The target was N-acetylmuramoyl-L-alanine amidase from Bacillota.

Target sequence: MLEPTITDYGLEFGYLEPRDVTDQIVIHHTGNPTDDDLSAEEIHESHKAQGWSGIGYHFVIRKDGTIERGRPMDTIGAHAYGENSHTIGIHVCGNFDIAEPTDAQIESCSVLVQWLALIYGLEINDATVVGHCDLMATACPGENLYRQLGKIRGKANWYEQNYNEDGEYIG

Starting nanobody, numbered sequentially along the chain: EVQLVESGGGLVQPGGSLTLSCAASGFTFSEYDMAWYRQAPGKKRELVAFIDYEGSTFYMDSVKGRFTISRDNAKNSVYLQMNSLRAEDTAVYYCAADGHYRVRSSWGQGTLVTVSS

Computed backbone of the complex, before any changes:
């Protein structure tokens, strides 16, 4: 598997519960009225201000493609009401009702998805890598990102196929 | 209902060429990403070629320069042009669709390609 470079700001959390089963990866956007590029730290402070233990997403993908660590990946998230106990949440910065994801965001999301899928033993398909709107009534992750999920899954499958368990290119 | 029908498989000698076709129906084809996968006996199914709804493509490395994926949205069809075929290309080839507005991933029945002298 190709391991992504993940920036870790050492975010501190309140109480967190372990997640015992992971069977879906859920793609989100920011969805603010403007096309914002928020850091994991900014989201963390916002979620703490709402009374949460910290950022509800496990990962954040910035507009330049930087992957930032959010909530510890083996813990229950706070990103998809009713679905948090079995899912990983990836936040892709922006409002994808009004803007397009960057090529760097698509590429980073694909690498991250293949890495998570291999860690949790998931096949990469439209049942396991989904948009927030696939699980509940929401516009998230925005139409312009949602339209790219097939490419993200296809590229993630390509990465899985072309890298061995030691991260060496074999294709 | 979603249907994917592959055709064009057959027996071919090494160095030969084949064109695979996949006719799609039951969905808005122009909104879907399409791919070709293959599976040889005793092996995992592997991605061969991918084409997104806008026509952007990528390939597994062993087929680059030999295989070309294309789509014709007017005919609701995706194609795989296979040139310079090798014994290692022997497999059942499957067409797959992956949509923006998910209706479930779908597989066709497959078409057998045999490369043998």

The structures and binding changes described here came from a computational model, not from experiment.

## Trial 1: S105K

We begin in the binder's CDR3, where S105 was changed to lysine. The serine had hydrogen-bonded to the target's loop residue D126 through both backbone and side chain. The predicted effect was strongly negative, and the starting design remained the current lead.

The model could no longer place the binder reliably. A lysine beside an aspartate sounds attractive, but this site probably depended on a small hydroxyl group at close range.

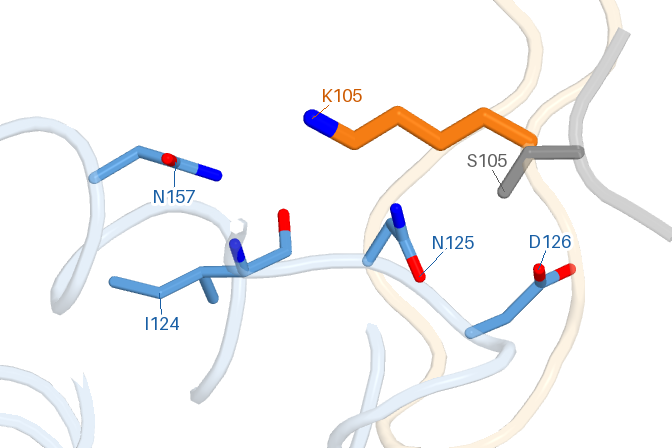
S105K laid onto the earlier pose near target D126 and N157, with the old side chain gray, the new one orange and target residues blue. Only one of the repeated predictions is pictured each time, with dashes for its possible hydrogen bonds; the text counts only contacts that most of the models share.

## Trial 2: D98E

This mutation lengthened a CDR3 side chain while keeping its charge. Binder D98 had formed a salt bridge with target R153, close to the like-charged target D126. Computed binding went down.

The glutamate only grazed target G150, and the salt bridge was gone. Binder H100 also lost its backbone hydrogen bond to target Y146, and binder R102 its packing against target D134. Reach apparently mattered here as well as charge.

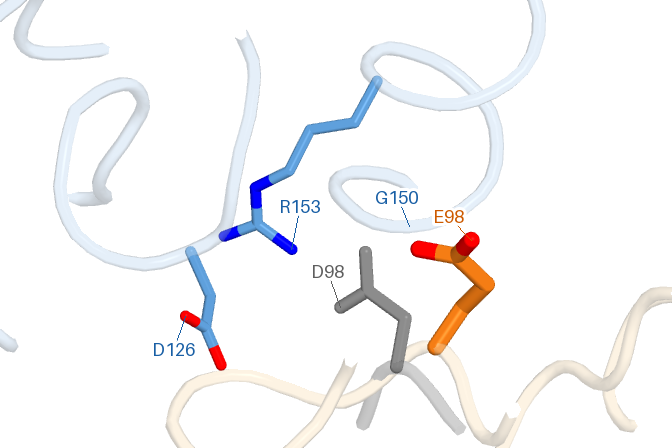
D98E with target D126, G150 and R153.

## Trial 3: H100E

Nearby in CDR3, H100 became glutamate. The histidine had rested against target R147 and hydrogen-bonded to its backbone, while its own backbone bonded to target Y146. The variant was predicted to bind more weakly.

No dependable pose emerged, so the explanation is tentative: a flexible acid may have been a poor substitute for a ring that could both pack and donate a hydrogen bond.

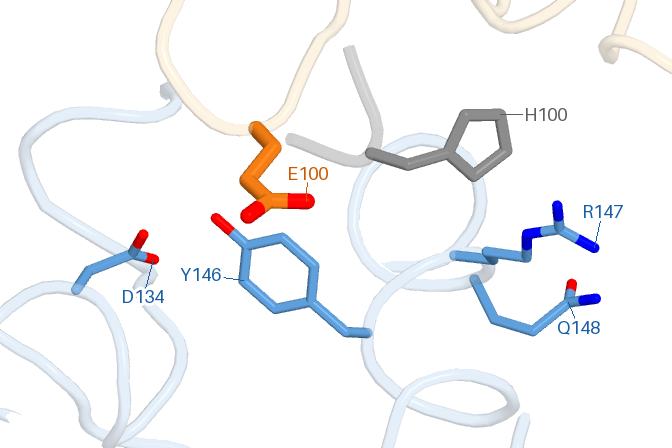
H100E laid onto the earlier pose, beside target Y146, R147 and Q148.

## Trial 4: S56D

Over in the binder's CDR2, S56, which had only brushed target K151, was replaced by aspartate. This mutation was expected to help, and the variant became the current lead.

D56 formed a salt bridge with that lysine, which already paired with binder D52. The likely gain came from turning a marginal contact into a complementary pair of charges.

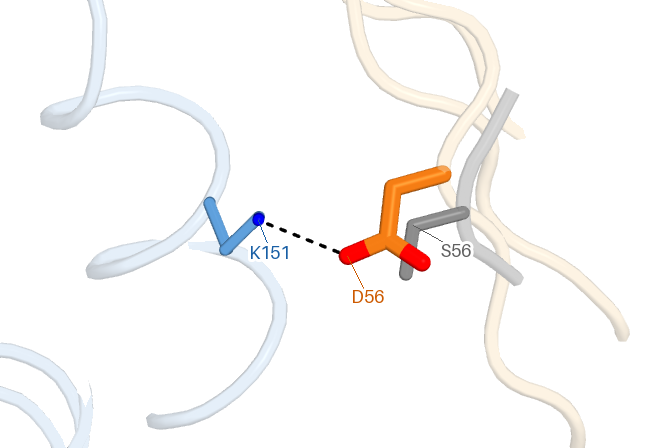
S56D beside target K151.

## Trial 5: F50D

With S56D in place, aspartate was tried at binder F50, also in CDR2. The phenylalanine had lain against G150, K151 and G154 on a target helix. Computed binding fell sharply.

The model found no convincing arrangement for the complex. Glycines leave a flat, exposed patch on a helix that a broad ring can cover. Aspartate presumably left that patch uncovered and put a charge where water had little access.

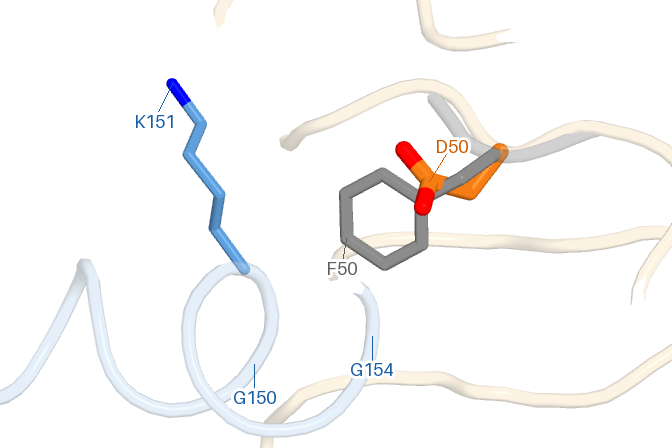
F50D laid onto the earlier pose, with target G150, K151 and G154.

## Trial 6: Y32H

In the binder's CDR1, Y32 became histidine. The tyrosine had made no lasting contact with the target. The predicted effect was positive, so Y32H joined S56D in the current lead.

The histidine made no lasting contact either. Elsewhere, the close approach of like charges between binder D98 and target D126 disappeared. A subtle rearrangement of the loops might have been responsible, but the contacts offered no direct explanation.

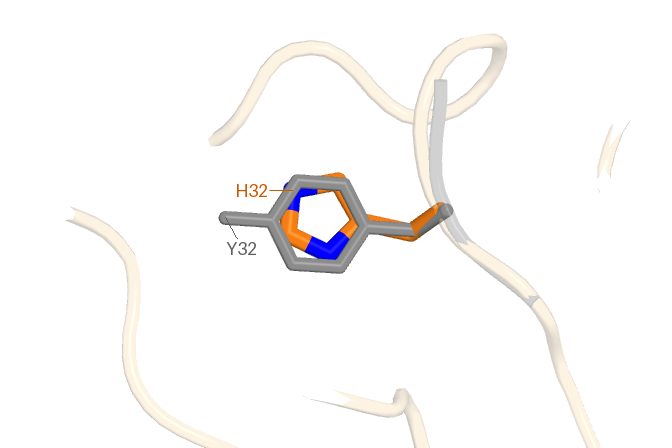
Y32H, with no target residue near enough to be drawn.

## Trial 7: R104Y

Back in CDR3, R104 was exchanged for tyrosine. In the current lead, the arginine formed a salt bridge with target D126, hydrogen-bonded to its backbone and leaned on target A127. By the model, this variant was less likely to bind.

Y104 offered only a backbone hydrogen bond to D126. Binder D98 again sat near that acid, and binder Y101 lost its packing and backbone bond to target Y146, which bonded to binder H100 instead. Removing the positive charge probably cost the salt bridge and shifted the loop as well.

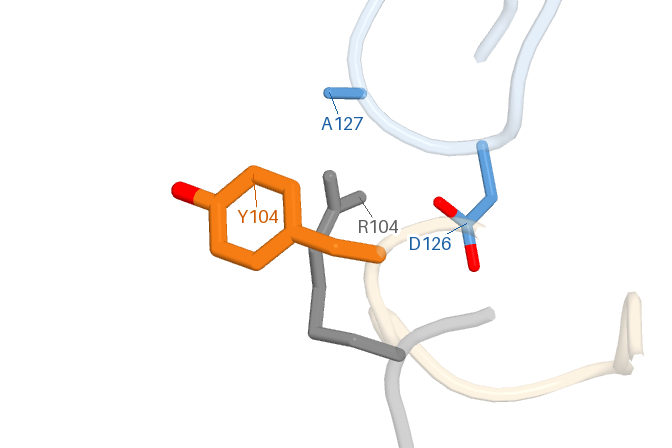
R104Y with target D126 and A127.

## Trial 8: S105D

Here binder S105, the hydrogen-bonding partner of target D126, was changed to aspartate. The mutation was expected to hurt a great deal.

D105 held no steady contact, and binder Y101 lost its interactions with target E143 and Y146. Repulsion from D126 may have contributed. Since lysine had also fared badly, though, the simpler inference was that this position suited a small, neutral hydrogen-bond donor.

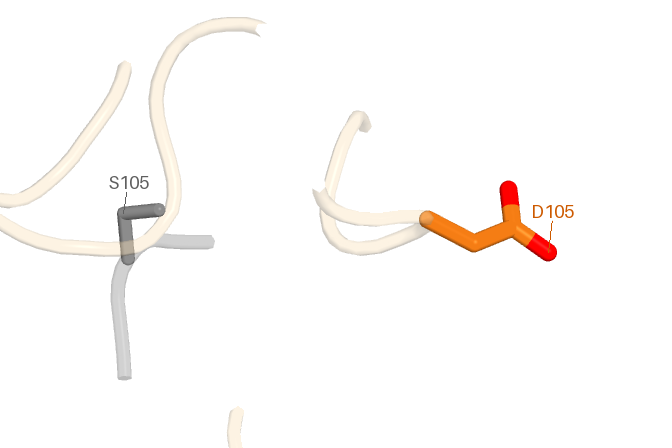
S105D, with the old binder laid onto the new pose and no target residue close enough to draw.

## Trial 9: F58H

One ring replaced another when F58 in CDR2 became histidine. The phenylalanine had nestled against G154, K155 and W158 of the target helix. The variant was predicted to bind far more weakly.

Its pose was too uncertain to assign contacts. Histidine is smaller and more polar than phenylalanine, and probably matched poorly with a surface made of glycine, tryptophan and the hydrocarbon stem of a lysine.

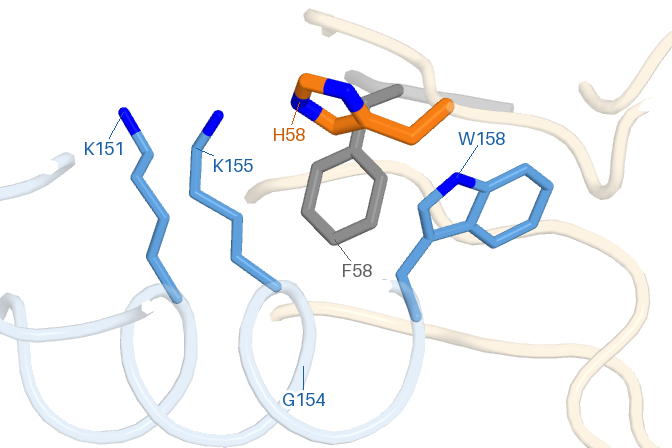
F58H with target G154, K155 and W158.

## Trial 10: Y53Q

Also in CDR2, Y53 was mutated to glutamine. This tyrosine had hydrogen-bonded to target Q148 in the starting design, but in the current lead it lay against target R147. Computed binding dropped steeply.

Q53 made a hydrogen bond to the backbone of R147 in place of the packing. An aromatic face can cover much of an arginine side chain, and a polar contact that competes with water was probably poor compensation.

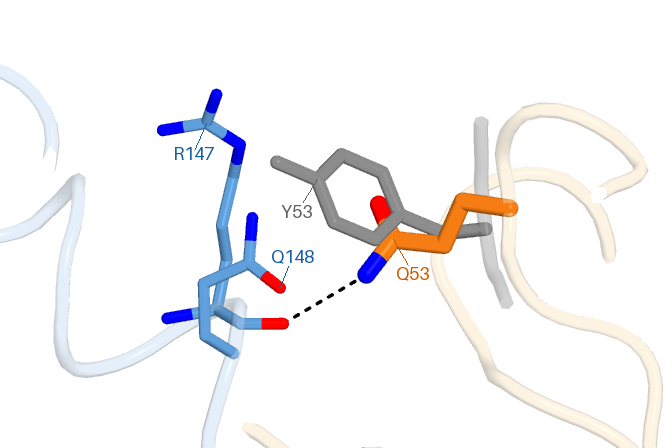
Y53Q with target R147 and Q148.

## Trial 11: F58D

This trial returned to binder F58 and its seat on target G154, K155 and W158, now substituting aspartate. The model rated the variant much less likely to bind.

No trustworthy pose was found. The neighboring target lysines apparently could not make up for the lost ring. Taken with the histidine result, this suggested a need for a large nonpolar surface.

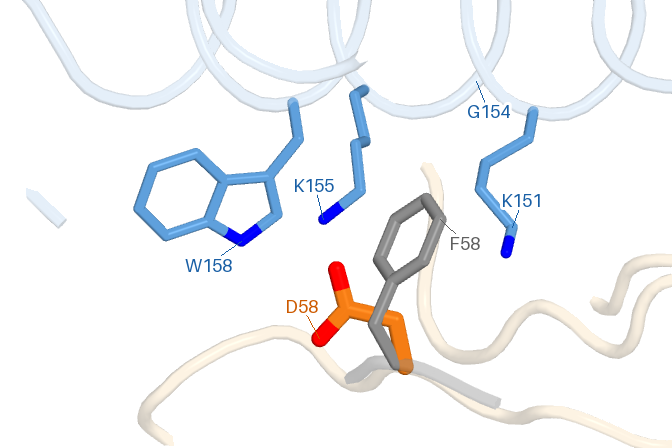
F58D laid onto the earlier pose, with target K151, G154, K155 and W158.

## Trial 12: F50T

Threonine was then placed at binder F50, whose ring covered target G150, K151 and G154. The predicted effect was large and negative.

As with aspartate at this position, the model could not settle on a binding geometry. Threonine is uncharged, so unwanted charge could not explain both results. The shared problem was more likely a side chain too small to cover the glycine patch.

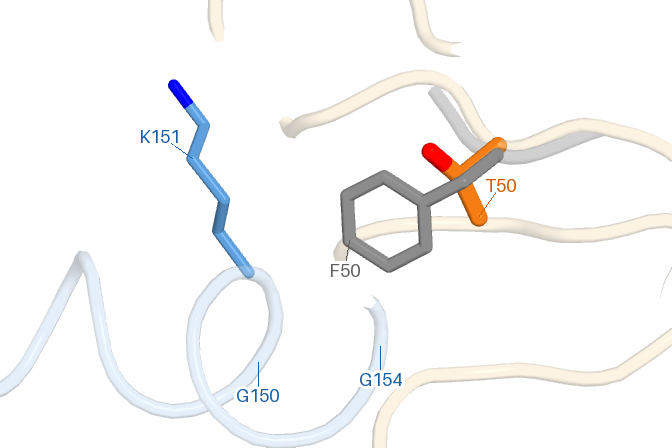
F50T laid onto the earlier pose, facing target G150, K151 and G154.

## Trial 13: D52W

In CDR2, D52 became tryptophan. The aspartate had sat against target K151 and formed a salt bridge with it. Much weaker binding was predicted.

The binder's placement became uncertain. Tryptophan can interact favorably with lysine, but here it removed a charge pair and probably crowded the helix too. This mutation alone could not separate those effects.

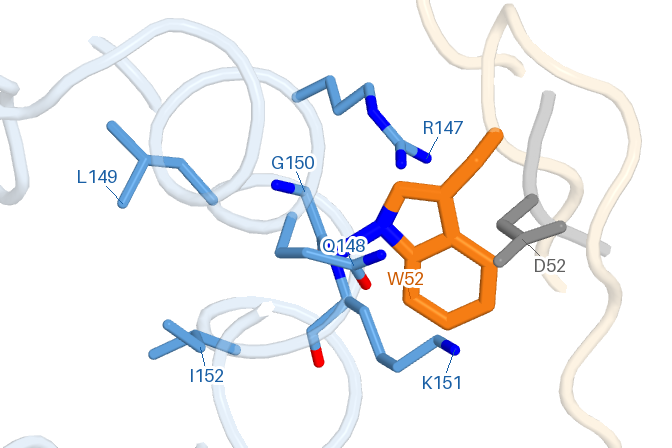
D52W with target R147, Q148, G150 and K151.

## Trial 14: R104L

Leucine was tried at binder R104, which engaged target D126 by salt bridge and hydrogen bond and touched target A127. Computed binding went down by a wide margin.

L104 found no stable partner. Binder S105 lost its backbone bond to D126, and binder Y101 lost its hydrogen bonds to target E143 and Y146. Together with the tyrosine variant, this suggested that the arginine helped anchor much of CDR3.

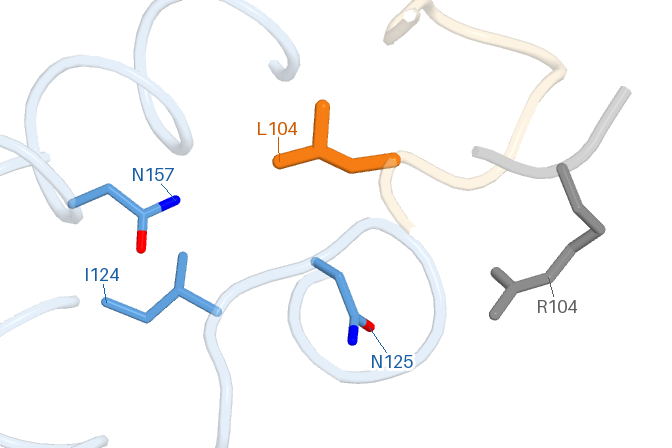
R104L, with the old binder laid onto the new pose, near target I124, N125 and N157.

## Trial 15: H100G

This mutation removed the side chain of binder H100. In the current lead, the histidine packed against target Y146 and R147 and hydrogen-bonded to the latter. The change was expected to hurt.

Glycine made only glancing contact with target Y146 and R153. The backbone bonds from binder G99 to R153 and from binder Y101 to Y146 were lost, as was the salt bridge from binder R104 to target D126. As with glutamate, the missing ring was a plausible cause, and glycine may also have loosened the loop.

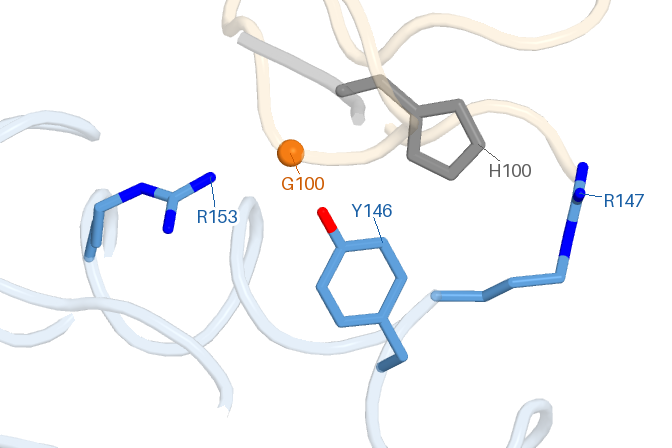
H100G with target Y146, R147 and R153.

## Trial 16: Y101R

Next door in CDR3, Y101 became arginine. The tyrosine had hydrogen-bonded to target E143 and held target Y146 through packing and a backbone bond. The variant was predicted to bind far more tightly, and it became the current lead.

R101 kept those interactions with Y146 and formed a salt bridge with E143. Arginine probably suited the site because its long stem preserved the packing while its charged tip complemented the acid.

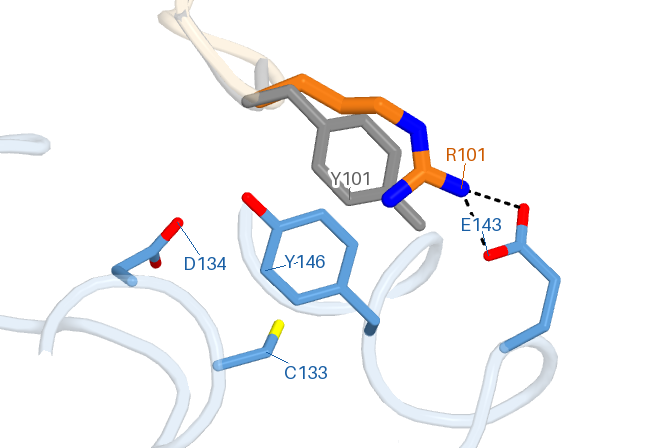
Y101R with target D134, E143 and Y146.

## What the target wants from a binder

The best design overall carried Y32H, S56D and Y101R. It was predicted to bind far more tightly than the starting nanobody, and its interface was modelled with confidence.

Final sequence: EVQLVESGGGLVQPGGSLTLSCAASGFTFSEHDMAWYRQAPGKKRELVAFIDYEGDTFYMDSVKGRFTISRDNAKNSVYLQMNSLRAEDTAVYYCAADGHRRVRSSWGQGTLVTVSS

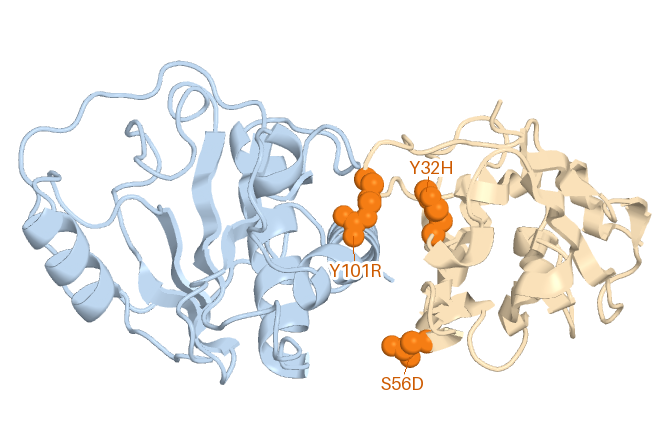
The final complex, with the target pale blue, the binder pale orange and the side chains that differ from the start as orange spheres.

So what did the predictions favor? Along the target surface from R147 to W158, they favored aromatic cover: binder F50 over the glycine patch, F58 against target W158, and Y53 against target R147. Smaller or more polar replacements were all costly in the model, even acids placed near lysines.

Around that core, they favored opposite charges with the right reach. Binder aspartates D52 and D56 paired with target K151, and binder D98 with target R153, while binder arginines R101 and R104 met target E143 and D126, respectively. CDR3 also did best with a histidine ring at position 100 and a small, neutral serine at 105. Histidine was preferred to tyrosine at binder position 32, for reasons that remained unclear.

The changes to avoid, by these predictions, were stripping away the packing rings, putting a bulky residue at binder position 52, lengthening the acid at 98, removing the charge at 104 and adding either charge at 105. New charges paid off where they met a partner without giving up existing packing.